The binder covers a largely β-stranded surface of a DUF2577 domain-containing protein from Paenibacillaceae, where exposed isoleucines lie between an arginine and several acidic residues. The binder is a 125-residue nanobody, numbered sequentially along its chain rather than by an antibody scheme. All structures and effects on binding described here come from computation, and none has been measured.

Target sequence: MEEWSINMAKMFKERENKAPLEPTTGKVIGLLPNLRLSLGDEIILDDEDIIVSNRIYSLNLVVGDELILFPSANGQAYYVMDKVGG

Starting nanobody sequence: EVQLVESGGGLVEAGGSLRLSCVASGLDPDLFVMAWFRQVPGQEREFVSHIFTDVGISYYADSVKGRFTISRDNAKNAMYLQMNELKPDDTAVYYCAAEGETGRRRIYISDLSFWGQGTQVTVSS

Here is the predicted structure of the unmutated complex.
């Protein structure tokens, strides 16, 4: 196993010890202030499922934009960090 | 309570087309997502497609992408599935499903609140 930073090694250990929790993307299906996201064809999150970074409020989001999400450790919330670059 | 009724199923030869309809009725239905699933007896239900009713964003299972088109009629509480280039593997009972505004929980597409009774699609070779 290659040597990892403390943060990276901790992430891999947590993934091995419980249900997979990894960064993902969500597609905007409802705009601010009541942001609603579709995670692929499986899950729909509403504004009570997410924690929105200040960065998001400075963007001119449109329906269909993809946002970068990080799940909380227990999967009960998602952190919405930024729009996918491009 | 919302009621969903499918129609448009039938027997069709491989390569043919069918258009399924799903009509929603009930007191004050505020549906924001509608979906199609299909099931072969003895197997689990398989996701086919869904559409977000207000914004029109749609998703498709890989097995039907490019052949099936989901759409909604703005004038009616109706959803359609245009099925082209049908294959024998598309044979199944097709179910309409939908979800209205929920309180505060995430929604799993495989576990929507309202389901129709299904319409049979049979594709012969």
């Amino acid at each position: 196993m290659e040597e990892w930073s403390i943060n990276m090694a901790k992430m891999f250990k947590e993934r091995e010890n419980k249900a997979p929790l990894e960064p993902t993307t969500g597609k905007v299906i409802g705009l601010l202030p009541n942001l609603r996201l579709s995670l692929g064809d499986e899950i729909i999150l509403d504004d009570e499922d997410i924690i929105v970074s200040n960065r998001i409020y400075s963007l001119n989001l449109v329906v269909g934009d993809e946002l970068i999400l990080f799940p909380s450790a227990n999967g009960q919330a998602y952190y919405v960090m930024d729009k996918v670059g491009g | 309570e919302v009621q969903l009724v499918e129609s448009g199923g039938g027997l069709v030869e491989a390569g043919g087309s069918l258009r399924l309809s799903c009509v929603a009725s009930g007191l004050d239905p505020d549906l924001f997502v509608m979906a199609w699933f299909r099931q072969v007896p003895g197997q689990e239900r398989e996701f086919v497609s869904h559409i977000f009713t207000d914004v029109g964003i749609s998703y498709y299972a890989d097995s039907v992408k490019g052949r099936f088109t989901i759409s909604r009629d703005n004038a009616k509480n109706a959803m359609y599935l245009q099925m082209n280039e049908l294959k024998p593997d598309d044979t199944a009972v097709y179910y309409c499903a939908a979800e209205g505004e929920t309180g505060r929980r995430r929604i799993y597409i495989s576990d929507l609140s309202f389901w129709g009774q299904g319409t049979q699609v049979t594709v012969s070779s």

In the starting model, CDR3 runs alongside the target strand containing Glu42, Ile43 and Ile44, while CDR1 and CDR2 cover the neighbouring surface. Each candidate is made from, and compared with, the best design so far, called the baseline. Substitutions are always in the nanobody.

The first candidate changes three CDR2 residues: histidine 50 to asparagine, isoleucine 57 to asparagine and tyrosine 59 to glutamine. His50 rests against the target's Asp41, and Ile57 against Lys27 and Val63. Tyr59 lies over Ser38, Gly40 and Asp41 and hydrogen-bonds to Ser38. The combination is expected to reduce affinity sharply, and no reliable complex emerges. Replacing two rings and a hydrophobic side chain with amides probably removes packing, though the individual effects cannot be separated.

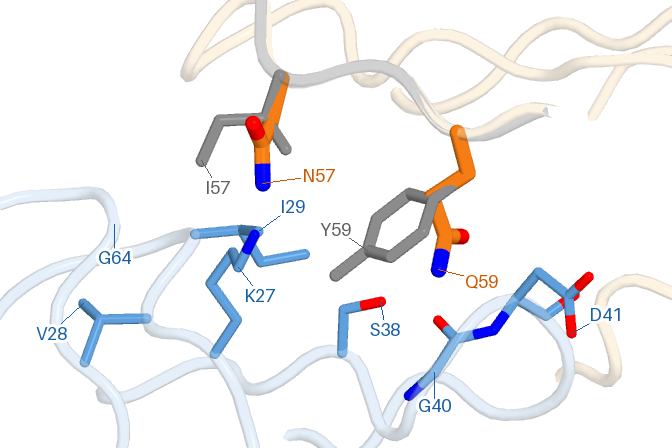
Tyrosine 59 to glutamine and isoleucine 57 to asparagine near target Lys27, Ser38 and Asp41, with old side chains gray, new ones orange and target residues blue. Each close-up shows one of several predicted models, with close polar atoms joined by dashes; the text follows the consensus of the predictions, so the two can differ.

Next come phenylalanine 32 to glutamate in CDR1, valine 55 to leucine in CDR2 and isoleucine 109 to lysine in CDR3. Phe32 contacts the target's Arg36 and Ile44, and Val55 touches Val63. Ile109 packs against Asp41, Glu42 and Ile44, pairing its backbone with that of Glu42. A large reduction in affinity is expected, with the binding mode left uncertain. The new charges might seem to complement Arg36 and the acidic residues, but both replace hydrophobic neighbours of Ile44, where burying a charge could be costly.

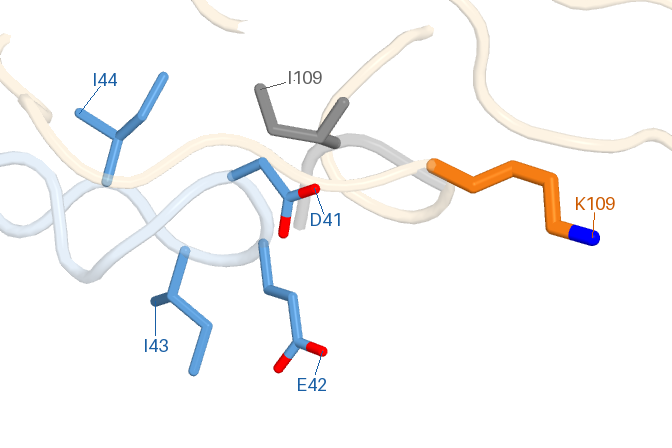
Isoleucine 109 to lysine beside target Asp41, Glu42, Ile43 and Ile44.

Another CDR2 candidate combines phenylalanine 52 to aspartate, isoleucine 57 to phenylalanine and tyrosine 59 to leucine. Phe52 covers the target's Ile29, Ser38 and Ile44, with Ile57 over Lys27 and Val63 and Tyr59 over Ser38, Gly40 and Asp41. This set is expected to reduce affinity greatly. No dependable pose is obtained. A carboxylate facing two isoleucines is a plausible cause, although the other substitutions also reshape the contact surface.

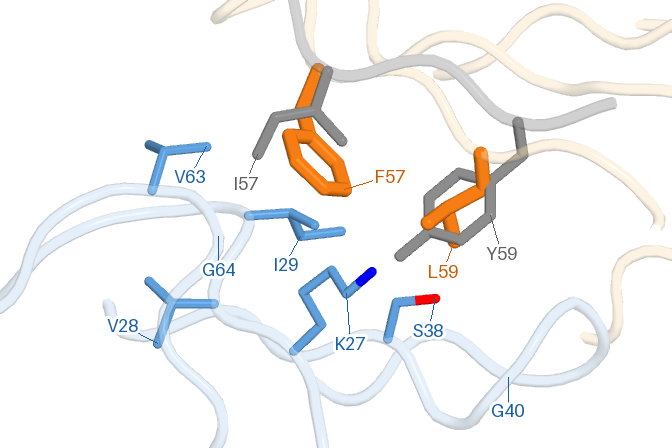
Isoleucine 57 to phenylalanine and tyrosine 59 to leucine near target Lys27, Ser38, Gly40 and Val63.

Glycine 103 to alanine alters a CDR3 position that has no persistent contact with the target. The substitution is expected to enhance affinity, and it enters the baseline. Ala103 forms a backbone hydrogen bond to the target's Arg36, while Ile109 loses its contact with Asp41. Alanine allows fewer backbone conformations than glycine, so it may hold the loop in a shape suited to meeting the arginine.

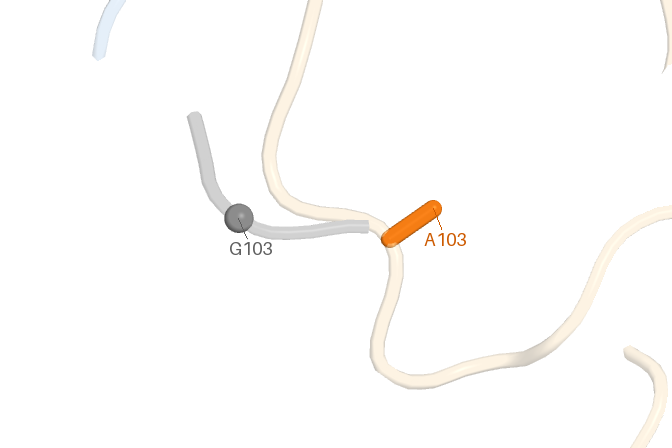
Glycine 103 to alanine in CDR3, with no target residue close enough to be drawn.

The following candidate carries valine 33 to isoleucine, arginine 104 to asparagine and isoleucine 107 to arginine. In the baseline, Val33 of CDR1 touches the target's Ile44, and Arg104 of CDR3 only grazes Asp46, Asp47 and Glu48. Ile107 both packs against Ile44 and hydrogen-bonds with it, backbone to backbone. Together they are expected to reduce affinity severely, and the nanobody cannot be placed with confidence. Crowding or charge beside Ile44 may be responsible, as may the removal of a positive charge near the acidic stretch.

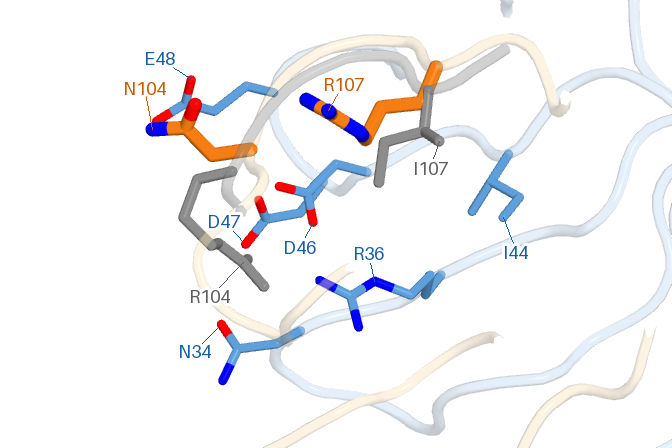
Isoleucine 107 to arginine and arginine 104 to asparagine near target Ile44, Asp46, Asp47 and Glu48.

Serine 58 to threonine in CDR2 is then combined with glutamate 101 to asparagine and serine 110 to arginine in CDR3. Neither serine has a lasting target contact. Glu101, which forms a salt bridge with the target's Arg36 in the starting model, now meets it through a backbone hydrogen bond. Affinity is expected to stay about the same, so the baseline stands. Asn101 hydrogen-bonds to Arg36, Thr58 makes no stable contact, and Ile109 regains Asp41. Arg110 lies near the target's Lys18, where repulsion could offset any gain.

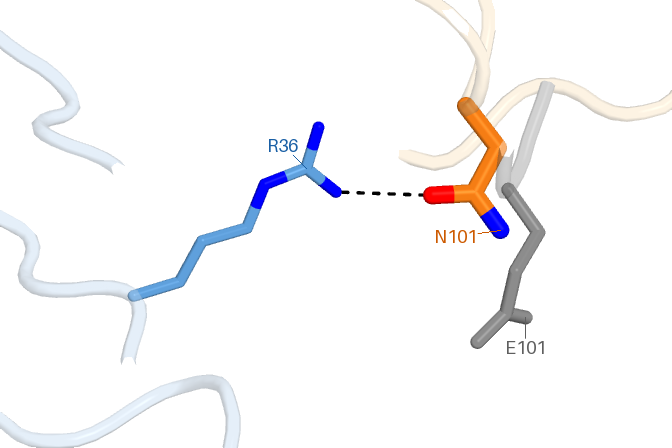
Glutamate 101 to asparagine beside target Arg36.

Phenylalanine 32 to leucine, made alone, replaces the ring that lies against the target's Arg36 and Ile44. It is expected to reduce affinity steeply and yields no trustworthy pose. Leucine is hydrophobic but smaller and not flat, so it may fill this space less well with the rest of the baseline unchanged.

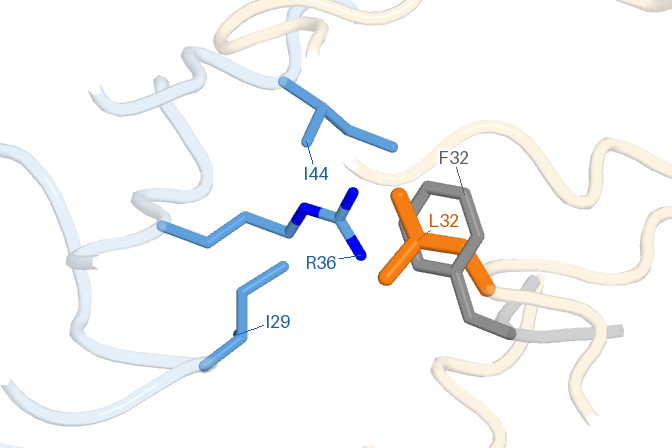
Phenylalanine 32 to leucine near target Ile29, Arg36 and Ile44.

Serine 110 to arginine is also made alone, again starting from a residue with no regular target contact. No appreciable change in affinity is expected, and the substitution is not retained. This time Arg110 forms a salt bridge with the target's Glu42 and a hydrogen bond to the Asp41 backbone, and Ile109 again reaches Asp41. The cost of desolvating and ordering a long charged side chain may cancel the value of these contacts.

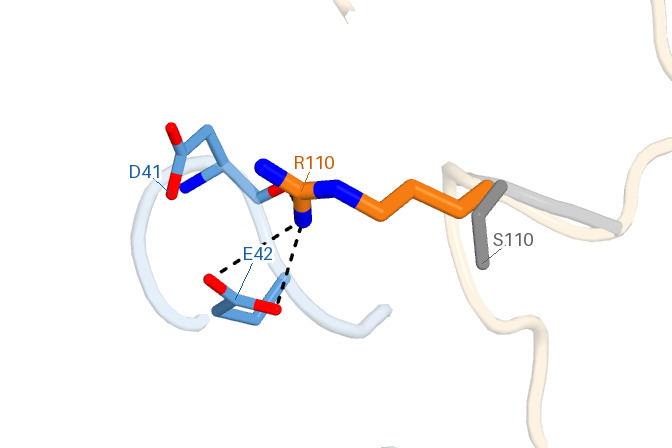
Serine 110 to arginine beside target Asp41 and Glu42.

Phenylalanine 32 to leucine next appears with phenylalanine 52 to asparagine and isoleucine 57 to serine. The two rings share the target's Ile44, with Phe32 also touching Arg36 and Phe52 touching Ile29 and Ser38. Ile57 meets Lys27 and Val63. The expected result is a major reduction in affinity, without a well-defined complex. All three side chains shrink and two become polar, probably leaving the isoleucines poorly covered, although Leu32 alone has a similar predicted effect.

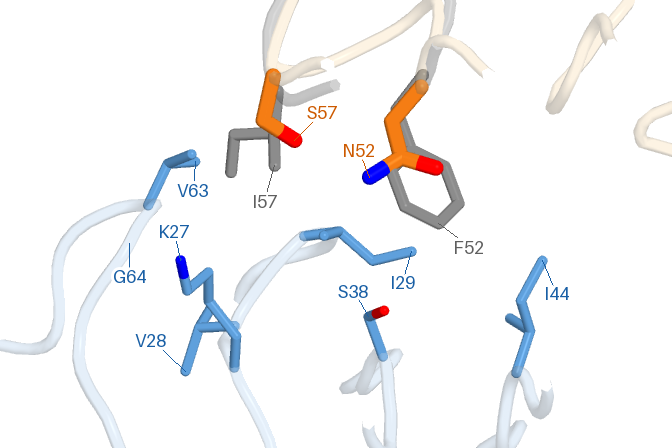
Phenylalanine 52 to asparagine and isoleucine 57 to serine near target Lys27, Ile29, Ser38, Ile44 and Val63.

A further candidate joins phenylalanine 32 to tyrosine, tyrosine 108 to arginine and isoleucine 109 to leucine. Phe32 sits against the target's Arg36 and Ile44, Tyr108 against Ile43, and Ile109 along Glu42 and Ile44. These substitutions are expected to reduce affinity drastically. The pose is unresolved. Arginine may cover Ile43 less well than a ring does, and leucine lacks the β-branching that favors an extended strand, but the added hydroxyl at position 32 could also matter.

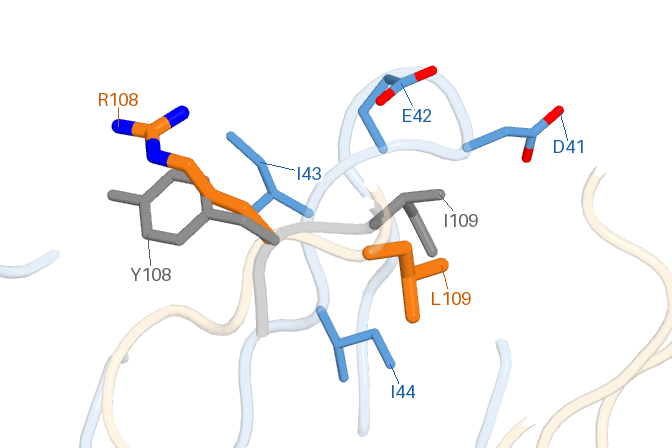
Isoleucine 109 to leucine and tyrosine 108 to arginine along target Asp41, Glu42, Ile43 and Ile44.

Phenylalanine 32 to lysine is a single substitution at the contact with the target's Arg36 and Ile44. Affinity is expected to fall a long way, and no credible binding mode is found. Lysine would put a positive charge beside both an arginine and a hydrophobic side chain, an unfavorable setting on either count.

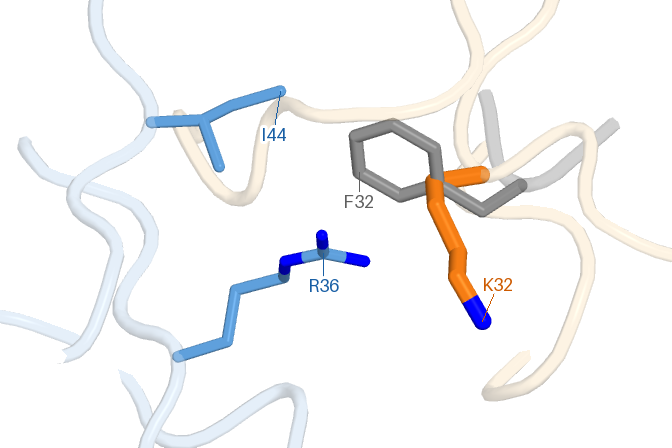
Phenylalanine 32 to lysine beside target Arg36 and Ile44.

Phenylalanine 52 to glycine, isoleucine 107 to phenylalanine and isoleucine 109 to leucine together alter three residues that touch the target's Ile44. Phe52 also covers Ile29 and Ser38, and the two isoleucines pair their backbones with Ile44 and Glu42, respectively. This candidate is expected to reduce affinity greatly, with no settled pose. Glycine probably leaves a cavity, and the reshaped CDR3 side chains may fit poorly despite remaining hydrophobic.

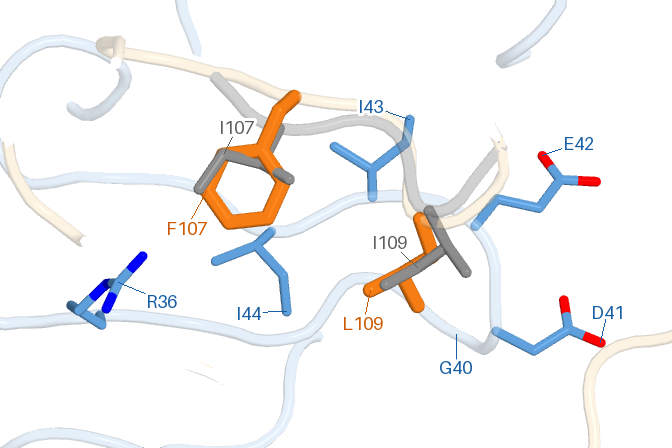
Isoleucine 109 to leucine and isoleucine 107 to phenylalanine near target Arg36, Glu42, Ile43 and Ile44.

Phenylalanine 32 to leucine is then grouped with tyrosine 59 to isoleucine and alanine 103 to serine. Phe32 touches the target's Arg36 and Ile44, Tyr59 hydrogen-bonds to Ser38 and lies over Gly40 and Asp41, and Ala103 makes its backbone bond to Arg36. A steep reduction in affinity is expected, and the complex cannot be modelled reliably. Since Leu32 alone behaves likewise, little can be concluded about the other two substitutions.

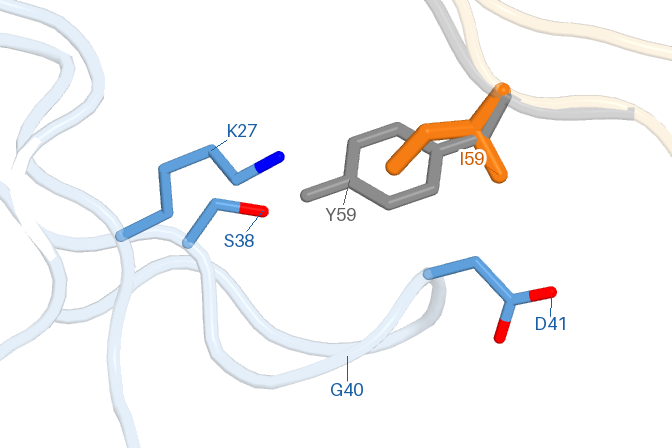
Tyrosine 59 to isoleucine near target Lys27, Ser38, Gly40 and Asp41.

Tyrosine 59 to asparagine isolates the residue that spans the target's Ser38, Gly40 and Asp41. It is expected to reduce affinity, and the baseline is kept. Asn59 still touches Asp41 but loses the hydrogen bond to Ser38 and the packing on Gly40. The short amide apparently cannot match the ring's reach and flat surface, which the glutamine, leucine and isoleucine tried here also lack.

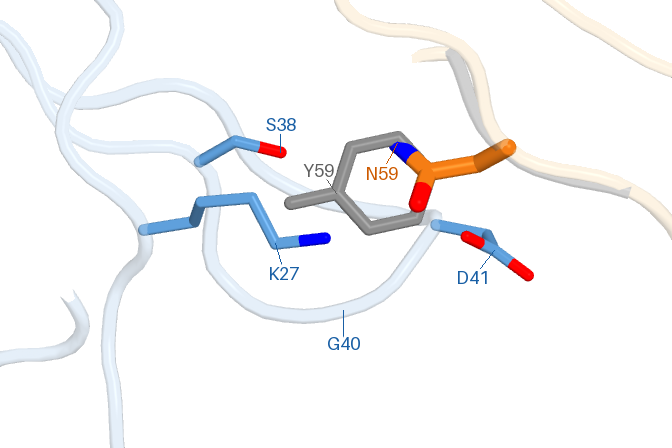
Tyrosine 59 to asparagine near target Lys27, Ser38, Gly40 and Asp41.

Another candidate unites phenylalanine 32 to leucine, glutamate 101 to asparagine and serine 110 to arginine. Phe32 packs against the target's Arg36 and Ile44, Glu101 has a backbone hydrogen bond to Arg36, and Ser110 has no steady partner. The combination is expected to enhance affinity, and all three substitutions join the baseline. Leu32 keeps both contacts, while Asn101 retains the backbone bond and adds another hydrogen bond to Arg36. Arg110 forms a salt bridge with Asp41 and bonds to its backbone, and Ile109 recovers its contact there. Leu32 alone is strongly unfavorable, and the other two appear in neutral candidates, so the benefit seems to depend on context. Perhaps the added polar contacts steady a pose in which leucine fits.

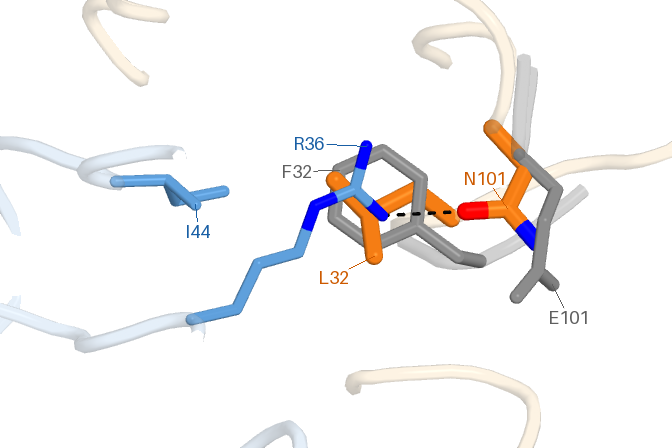
Phenylalanine 32 to leucine and glutamate 101 to asparagine beside target Arg36 and Ile44.

Aspartate 28 to threonine in CDR1 is combined with glycine 100 to aspartate and threonine 102 to arginine in CDR3. None of the original residues is in sustained contact with the target. This set is expected to enhance affinity and is carried forward. The new residues make no lasting target contacts either, so their contacts do not explain the gain. An effect on loop conformation is possible.

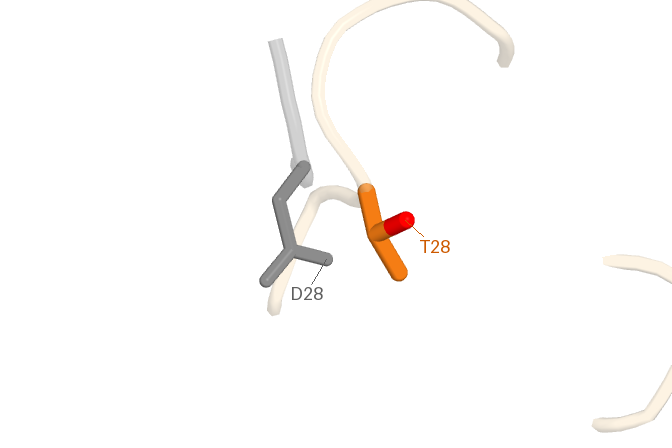
Aspartate 28 to threonine in CDR1, with no target residue close enough to be drawn.

This design is the best overall, carrying Thr28, Leu32, Asp100, Asn101, Arg102, Ala103 and Arg110. Its predicted affinity is far higher than that of the starting nanobody, and its interface is modelled with moderate confidence.

Final nanobody sequence: EVQLVESGGGLVEAGGSLRLSCVASGLTPDLLVMAWFRQVPGQEREFVSHIFTDVGISYYADSVKGRFTISRDNAKNAMYLQMNELKPDDTAVYYCAAEDNRARRRIYIRDLSFWGQGTQVTVSS

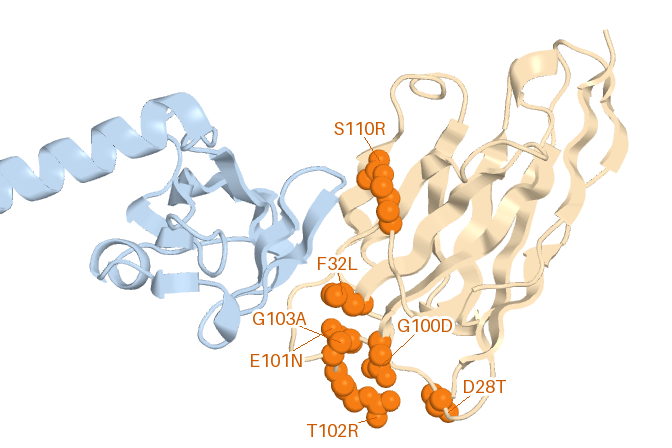
The final complex, with the target pale blue, the nanobody pale orange and side chains that differ from the start as orange spheres.

For this target, the predictions favor hydrophobic cover around Ile44, supplied by the nanobody's Leu32, Val33, Phe52, Ile107 and Ile109. The last two also pair backbones with the target strand, while Tyr108 covers Ile43. Most of these positions are varied only in combination, so their individual importance is inferred. Position 32 favors phenylalanine, or leucine when accompanied by Asn101 and Arg110, and position 59 favors tyrosine's ring over the target's Gly40 and Asp41.

Around this core, the models favor hydrogen bonds to the target's Arg36 from Asn101 and the Ala103 backbone. They also pair the nanobody's arginines with acidic target residues: Arg104 with Asp46, despite its closeness to Arg36, Arg106 with Asp49, and Arg110 with Asp41 and Glu42. An added salt bridge alone, however, need not enhance predicted affinity. The predictions argue against placing charges beside Ile44, trading the CDR2 rings for small or polar residues, and reshaping several core side chains at once.